# Antibody substitutions against a Chryseobacterium four helix bundle protein

The target is a four helix bundle protein from Chryseobacterium: MRDYKRYETWKMTHELVKEIYTISENFPKSELFGLTSQIRRASVSTPTNIAEGCGRSTDKEFARFLEISIGSTNETEYLLFLACDLGFCSEDNLLYLNPKLNIVRQKLIQLRKRLLNNN

The starting antibody Fv, numbered sequentially along each chain, is: VH: QVQLVQSGAEVKKPGSSVKVSCKASGYTFTDRSINWVRQAPGQGLEYLGIIFAKLDRTNYNEKFKGRVTITADKSTSTAYMELSSLRSEDTAVYYCARNSFKPGYLFLGLAVWGQGTMVTVSS VL: DVVMTQSPLSLPVTLGQPASISCRSSQSLENSLGNNYLYWFQQRPGQSPRRLIYQASNRASGVPDRFSGSGSGTDFTLKISRVEAEDVGVYYCMQQFQFPPTFGQGTKLEIK

All structures and binding effects described here are computed predictions, not measurements.

## CDR-H2, CDR-L1 and the neighboring loops

What happens with N to K at heavy-chain position 59 and N to K at light-chain position 31? Heavy-chain N59 has no stable target contact, while light-chain N31 hydrogen-bonds to target E77.

The candidate underperforms the starting baseline by a wide margin in silico, and its position on the target is uncertain. Lysine might seem a natural partner for glutamate, but it may be too long to replace asparagine's hydrogen bond.

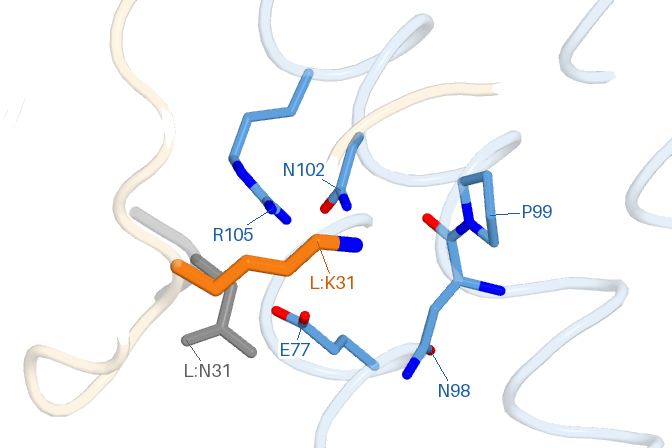
Light-chain N to K at position 31 is overlaid on the baseline pose near target E77, N102 and R105, with the old side chain gray, the new one orange and target residues blue. Each close-up shows one of several predicted models, with close polar atoms joined by dashes; the discussion ignores those that don't recur across predictions.

How does F to L at heavy-chain position 52 fare alongside S to Y at light-chain position 32? The phenylalanine rests against target D92, L95 and Y96, and the serine touches target N74 and hydrogen-bonds to E77.

This pair underperforms badly in silico, yielding no reliable pose. Leucine may cover less of the helix than the ring does, and tyrosine may crowd a site suited to serine.

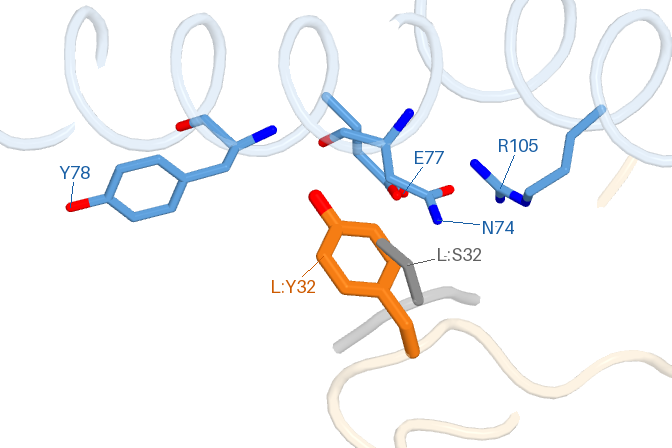
Light-chain S to Y at position 32 is overlaid on the baseline pose beside target N74, E77, Y78 and R105.

What if light-chain S to Y at position 32 comes instead with F to K at heavy-chain position 101, where the ring contacts target E91?

The candidate underperforms the baseline, and the modelled pose again stays uncertain. The shared tyrosine is a plausible culprit, although neither candidate isolates it.

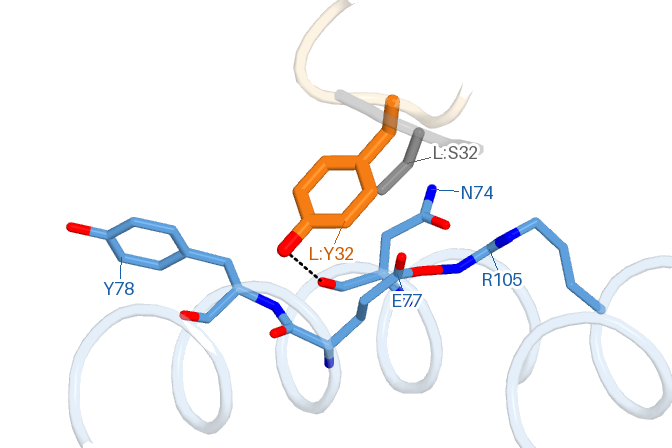
Light-chain S to Y at position 32 appears with target N74, E77, Y78 and R105.

What follows from L to F at heavy-chain position 55 with Q to G at light-chain position 96? The leucine lies against target D92, N93 and Y96, while the glutamine only grazes target L95.

In silico, the result falls far below the baseline, with no dependable placement. The rigid ring may fit poorly, or glycine may loosen CDR-L3.

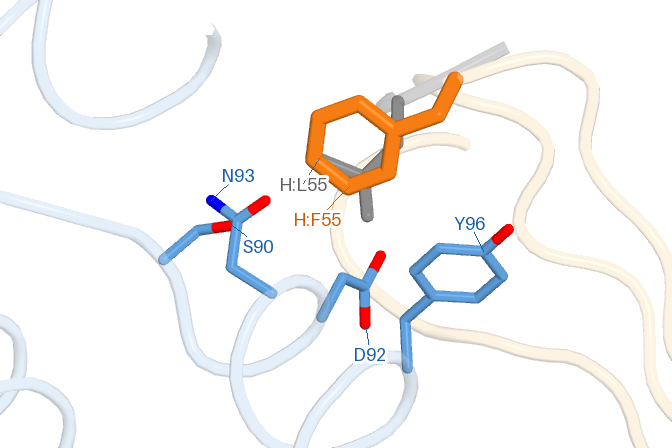
Heavy-chain L to F at position 55 is shown near target S90, D92, N93 and Y96.

How does the interface respond to F to N at both heavy-chain positions 52 and 107? The first ring meets target D92, L95 and Y96, and the second meets target L94 and L95.

The candidate greatly underperforms in silico and cannot be placed with confidence. Both rings cover target L95, a hydrophobic side chain that small polar amides probably shield poorly.

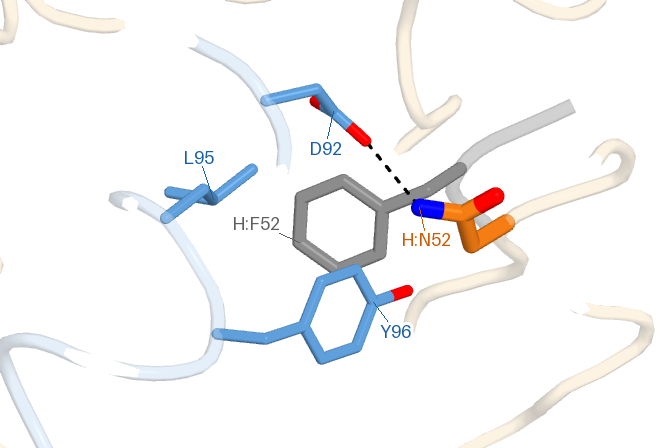
Heavy-chain F to N at position 52 is shown with target D92, L95 and Y96.

What about L to M at heavy-chain position 55 plus R to Y at heavy-chain position 57? Both original residues touch target Y96, and the arginine forms a salt bridge with target E19.

The candidate underperforms severely in silico, so the starting design remains the baseline. No trustworthy pose emerges, but tyrosine cannot supply the salt bridge's positive charge, which may account for part of the loss.

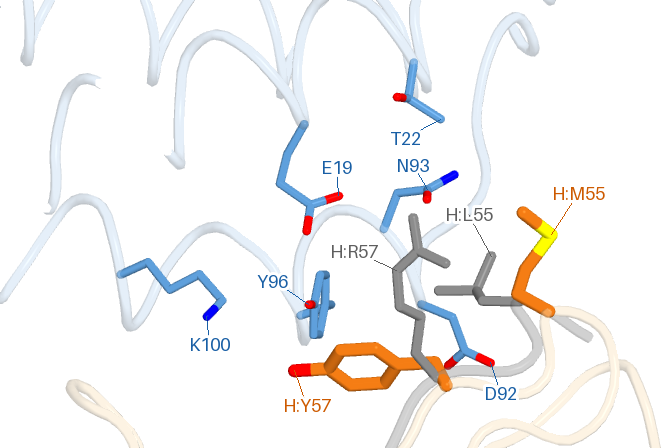
Heavy-chain L to M at position 55 and R to Y at position 57 are overlaid on the baseline pose near target E19, D92, N93 and Y96.

## CDR-H3, CDR-L3 and the aromatic contacts

What comes of F to Y at heavy-chain position 101 with Q to L at light-chain position 98? The phenylalanine contacts target E91, and the glutamine contacts target I103.

This candidate outperforms the baseline in silico, and both substitutions carry forward. Heavy-chain Y101 keeps the contact with target E91, while light-chain L98 lies against target N102 as well as I103. Leucine plausibly suits the nonpolar isoleucine better, though either substitution could be responsible.

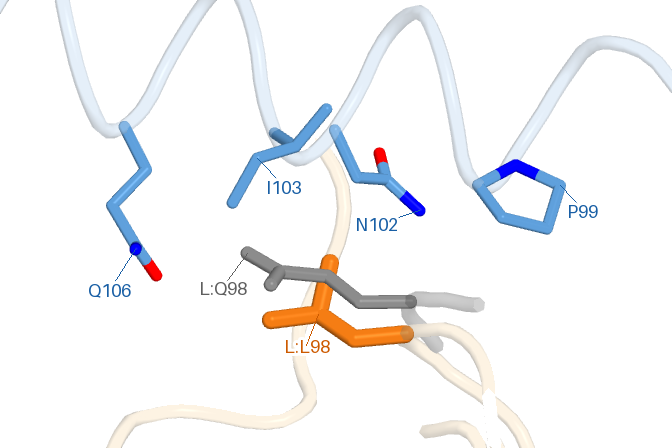
Light-chain Q to L at position 98 appears beside target P99, N102, I103 and Q106.

How do D to T at heavy-chain position 31 and Y to D at heavy-chain position 105 compare with this baseline? The aspartate brushes target D92, and the tyrosine rests on target F81 and L94.

Together they underperform in silico. Neither new residue holds a steady contact. A short, charged aspartate is probably a poor replacement for a ring on this hydrophobic patch.

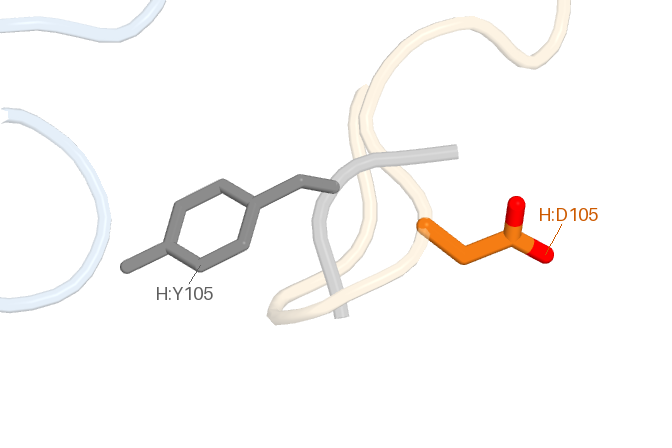
Heavy-chain Y to D at position 105 is shown with the baseline overlaid on the new pose and no target residue near enough to draw.

What is the effect of F to D at heavy-chain position 52 with N to L at light-chain position 31? The ring covers target D92, L95 and Y96, while in this baseline the asparagine only skims target E77, N102 and R105.

The pair underperforms heavily in silico, leaving the pose unresolved. Aspartate may be repelled by target D92, and leucine offers its polar neighbors no side-chain hydrogen bond. Leucine, asparagine and aspartate at heavy-chain position 52 all accompany large losses, suggesting that the ring matters, though each comes with another substitution.

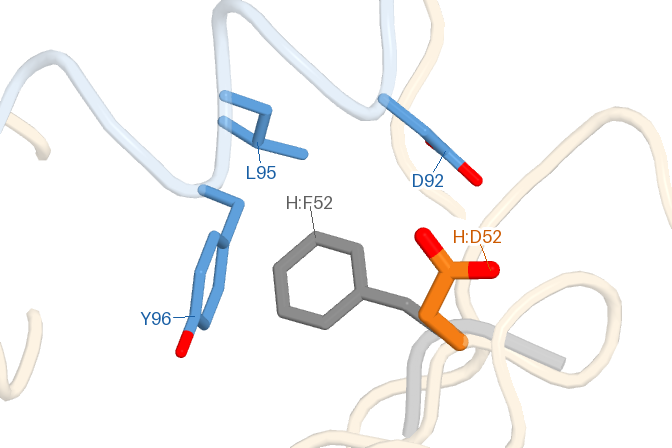
Heavy-chain F to D at position 52 is overlaid on the baseline pose by target D92, L95 and Y96.

## CDR-H1 and the acidic pair on the target

What happens with R to H at heavy-chain position 32 and S to N at heavy-chain position 33? The arginine lightly touches target E91 and D92, and the serine grazes target D92 and L95.

In silico, the candidate outperforms the baseline by a large margin and replaces it. Heavy-chain N33 hydrogen-bonds to target D92, which heavy-chain H32 just brushes. Elsewhere, heavy-chain Y101 reaches target C84, the heavy-chain G104 backbone hydrogen-bonds to target D85, and light-chain S32 does so to target N74. The gain may reflect better seating across several loops.

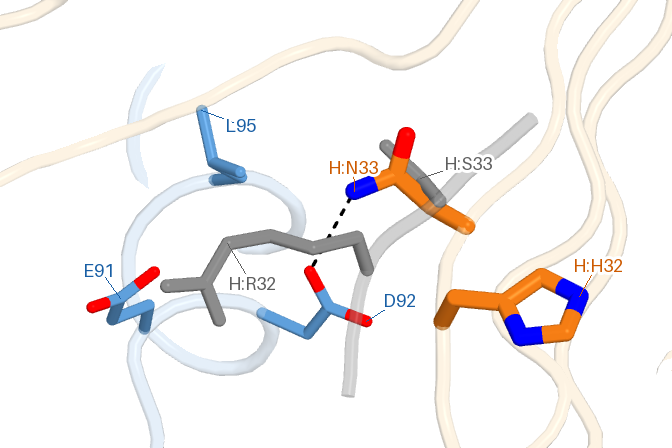
Heavy-chain R to H at position 32 and S to N at position 33 appear with target E91, D92 and L95.

What if N to S at heavy-chain position 33 restores the serine, alongside F to L at heavy-chain position 107? The asparagine bonds to target D92, and the ring contacts target L94, L95 and N98.

The candidate roughly ties in silico, and the baseline stays. Heavy-chain S33 bonds to target D92 through a backbone contact, and heavy-chain L107 keeps target L94 and L95 but loses N98. New hydrogen bonds, including one from heavy-chain H32 to target E91, may offset those lost at target N74 and E77. The asparagine therefore seems replaceable in this setting.

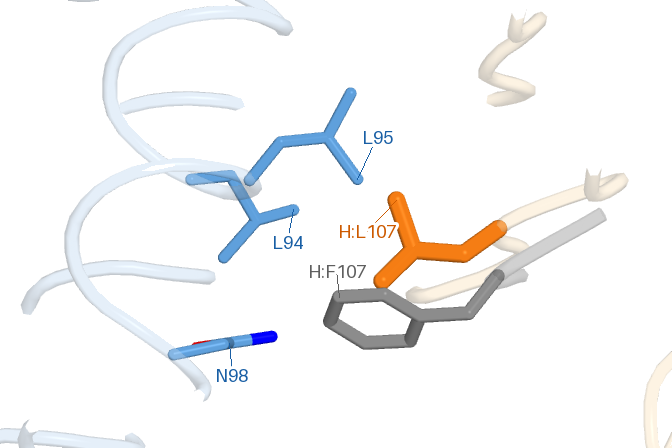
Heavy-chain F to L at position 107 is shown with target L94, L95 and N98.

## CDR-L1 and the interface rim

How does the design fare with N to Q at light-chain position 31 and S to Q at light-chain position 32? Both original residues hydrogen-bond to target E77, and the serine also bonds to target N74 and touches R105.

It underperforms sharply in silico. The pose shifts, with light-chain Q31 against target F81 and light-chain Q32 scarcely reaching target E77 and Y78. Heavy-chain contacts rearrange too, and heavy-chain L55 loses target Y96. Glutamine is polar but probably too long to preserve the original hydrogen bonds.

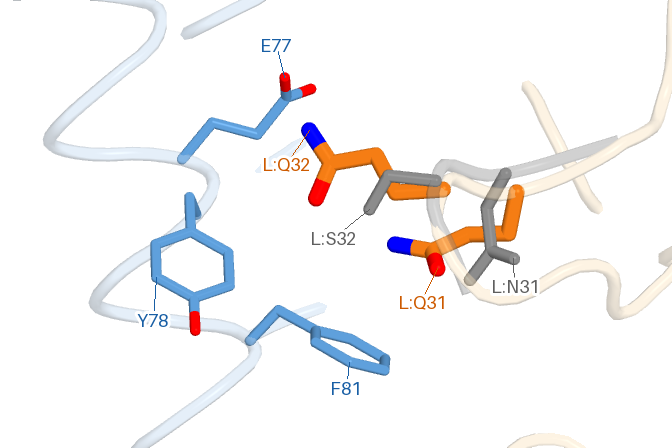
Light-chain N to Q at position 31 and S to Q at position 32 appear near target E77, Y78 and F81, with the baseline overlaid on the new pose.

What results when F to L at heavy-chain position 107 is paired with E to V at light-chain position 30? The ring meets target L94, L95 and N98, while the glutamate has no lasting target contact.

This combination underperforms in silico. Heavy-chain L107 only grazes target N98, and light-chain V30 makes no steady contact. Given the earlier tie, leucine's fit may depend on its surroundings, or valine may affect CDR-L1 indirectly.

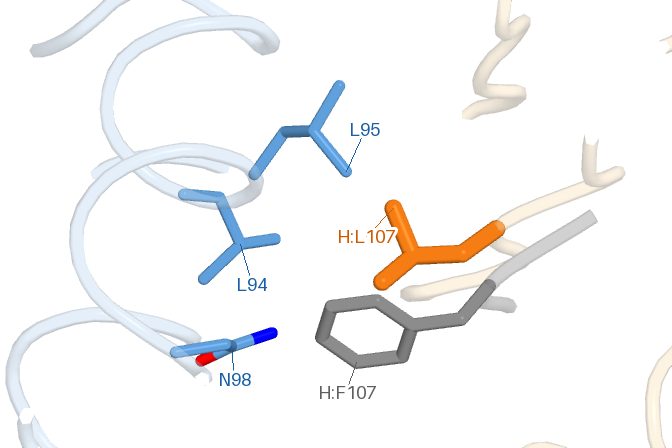
Heavy-chain F to L at position 107 appears beside target L94, L95 and N98.

What do A to L at heavy-chain position 53 and N to I at light-chain position 35 do? Neither original residue consistently touches the target.

The candidate outperforms the baseline in silico, and both substitutions are kept. Heavy-chain L53 brushes target D92, and light-chain I35 brushes target F81. Heavy-chain H32 and Y101 gain hydrogen bonds to target E91 and heavy-chain P103 meets target D85, while a bond each to target N74 and E77 disappears. The light direct contacts do not explain the gain well, so the larger side chains may act by adjusting the loops.

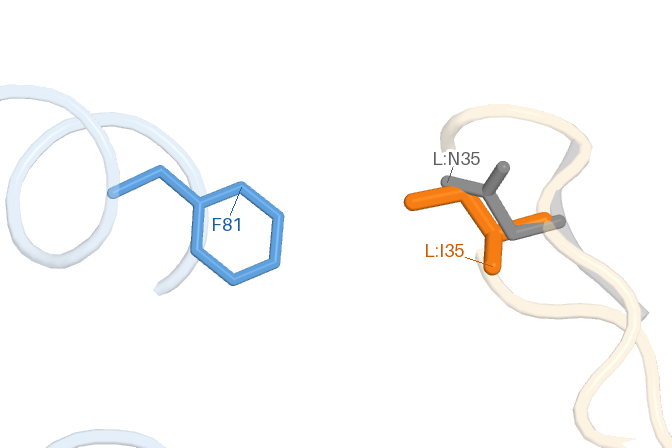
Light-chain N to I at position 35 is shown with target F81.

## The whole interface

This last candidate is the best overall, far outperforming the start in silico with a confidently predicted interface. It carries heavy-chain H32, N33, L53 and Y101, plus light-chain I35 and L98.

Its sequence is: VH: QVQLVQSGAEVKKPGSSVKVSCKASGYTFTDHNINWVRQAPGQGLEYLGIIFLKLDRTNYNEKFKGRVTITADKSTSTAYMELSSLRSEDTAVYYCARNSYKPGYLFLGLAVWGQGTMVTVSS VL: DVVMTQSPLSLPVTLGQPASISCRSSQSLENSLGINYLYWFQQRPGQSPRRLIYQASNRASGVPDRFSGSGSGTDFTLKISRVEAEDVGVYYCMQQFLFPPTFGQGTKLEIK

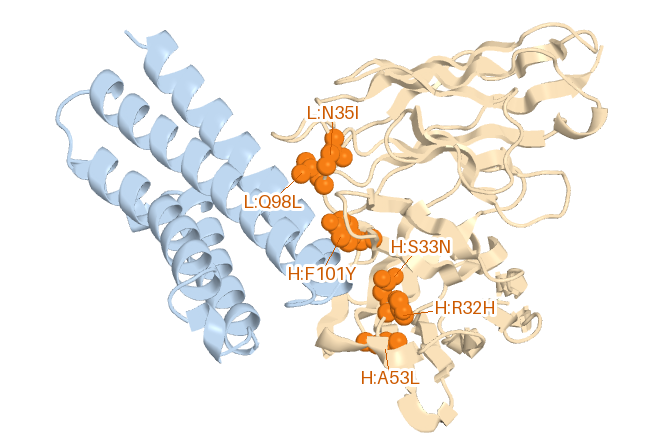
The final complex shows the target in pale blue and the antibody in pale orange, with substituted side chains as orange spheres.

The predictions favor a hydrophobic center. Heavy-chain F52 and L55 cover the patch around target L95 and Y96, and the rings of heavy-chain Y101, Y105 and F107 span target F81, C84, L94 and L95. Light-chain L98 extends nonpolar contact to target I103.

Around that center, they favor well-placed polar groups: heavy-chain H32 and N33 at target E91 and D92, positively charged heavy-chain R57 at target E19, and short light-chain N31 and S32 at target E77.

Because substitutions come in pairs, individual preferences remain inferences. With that caution, the predictions favor avoiding small polar or charged replacements for the central rings, loss of the salt bridge, and longer or bulkier side chains at light-chain positions 31 and 32.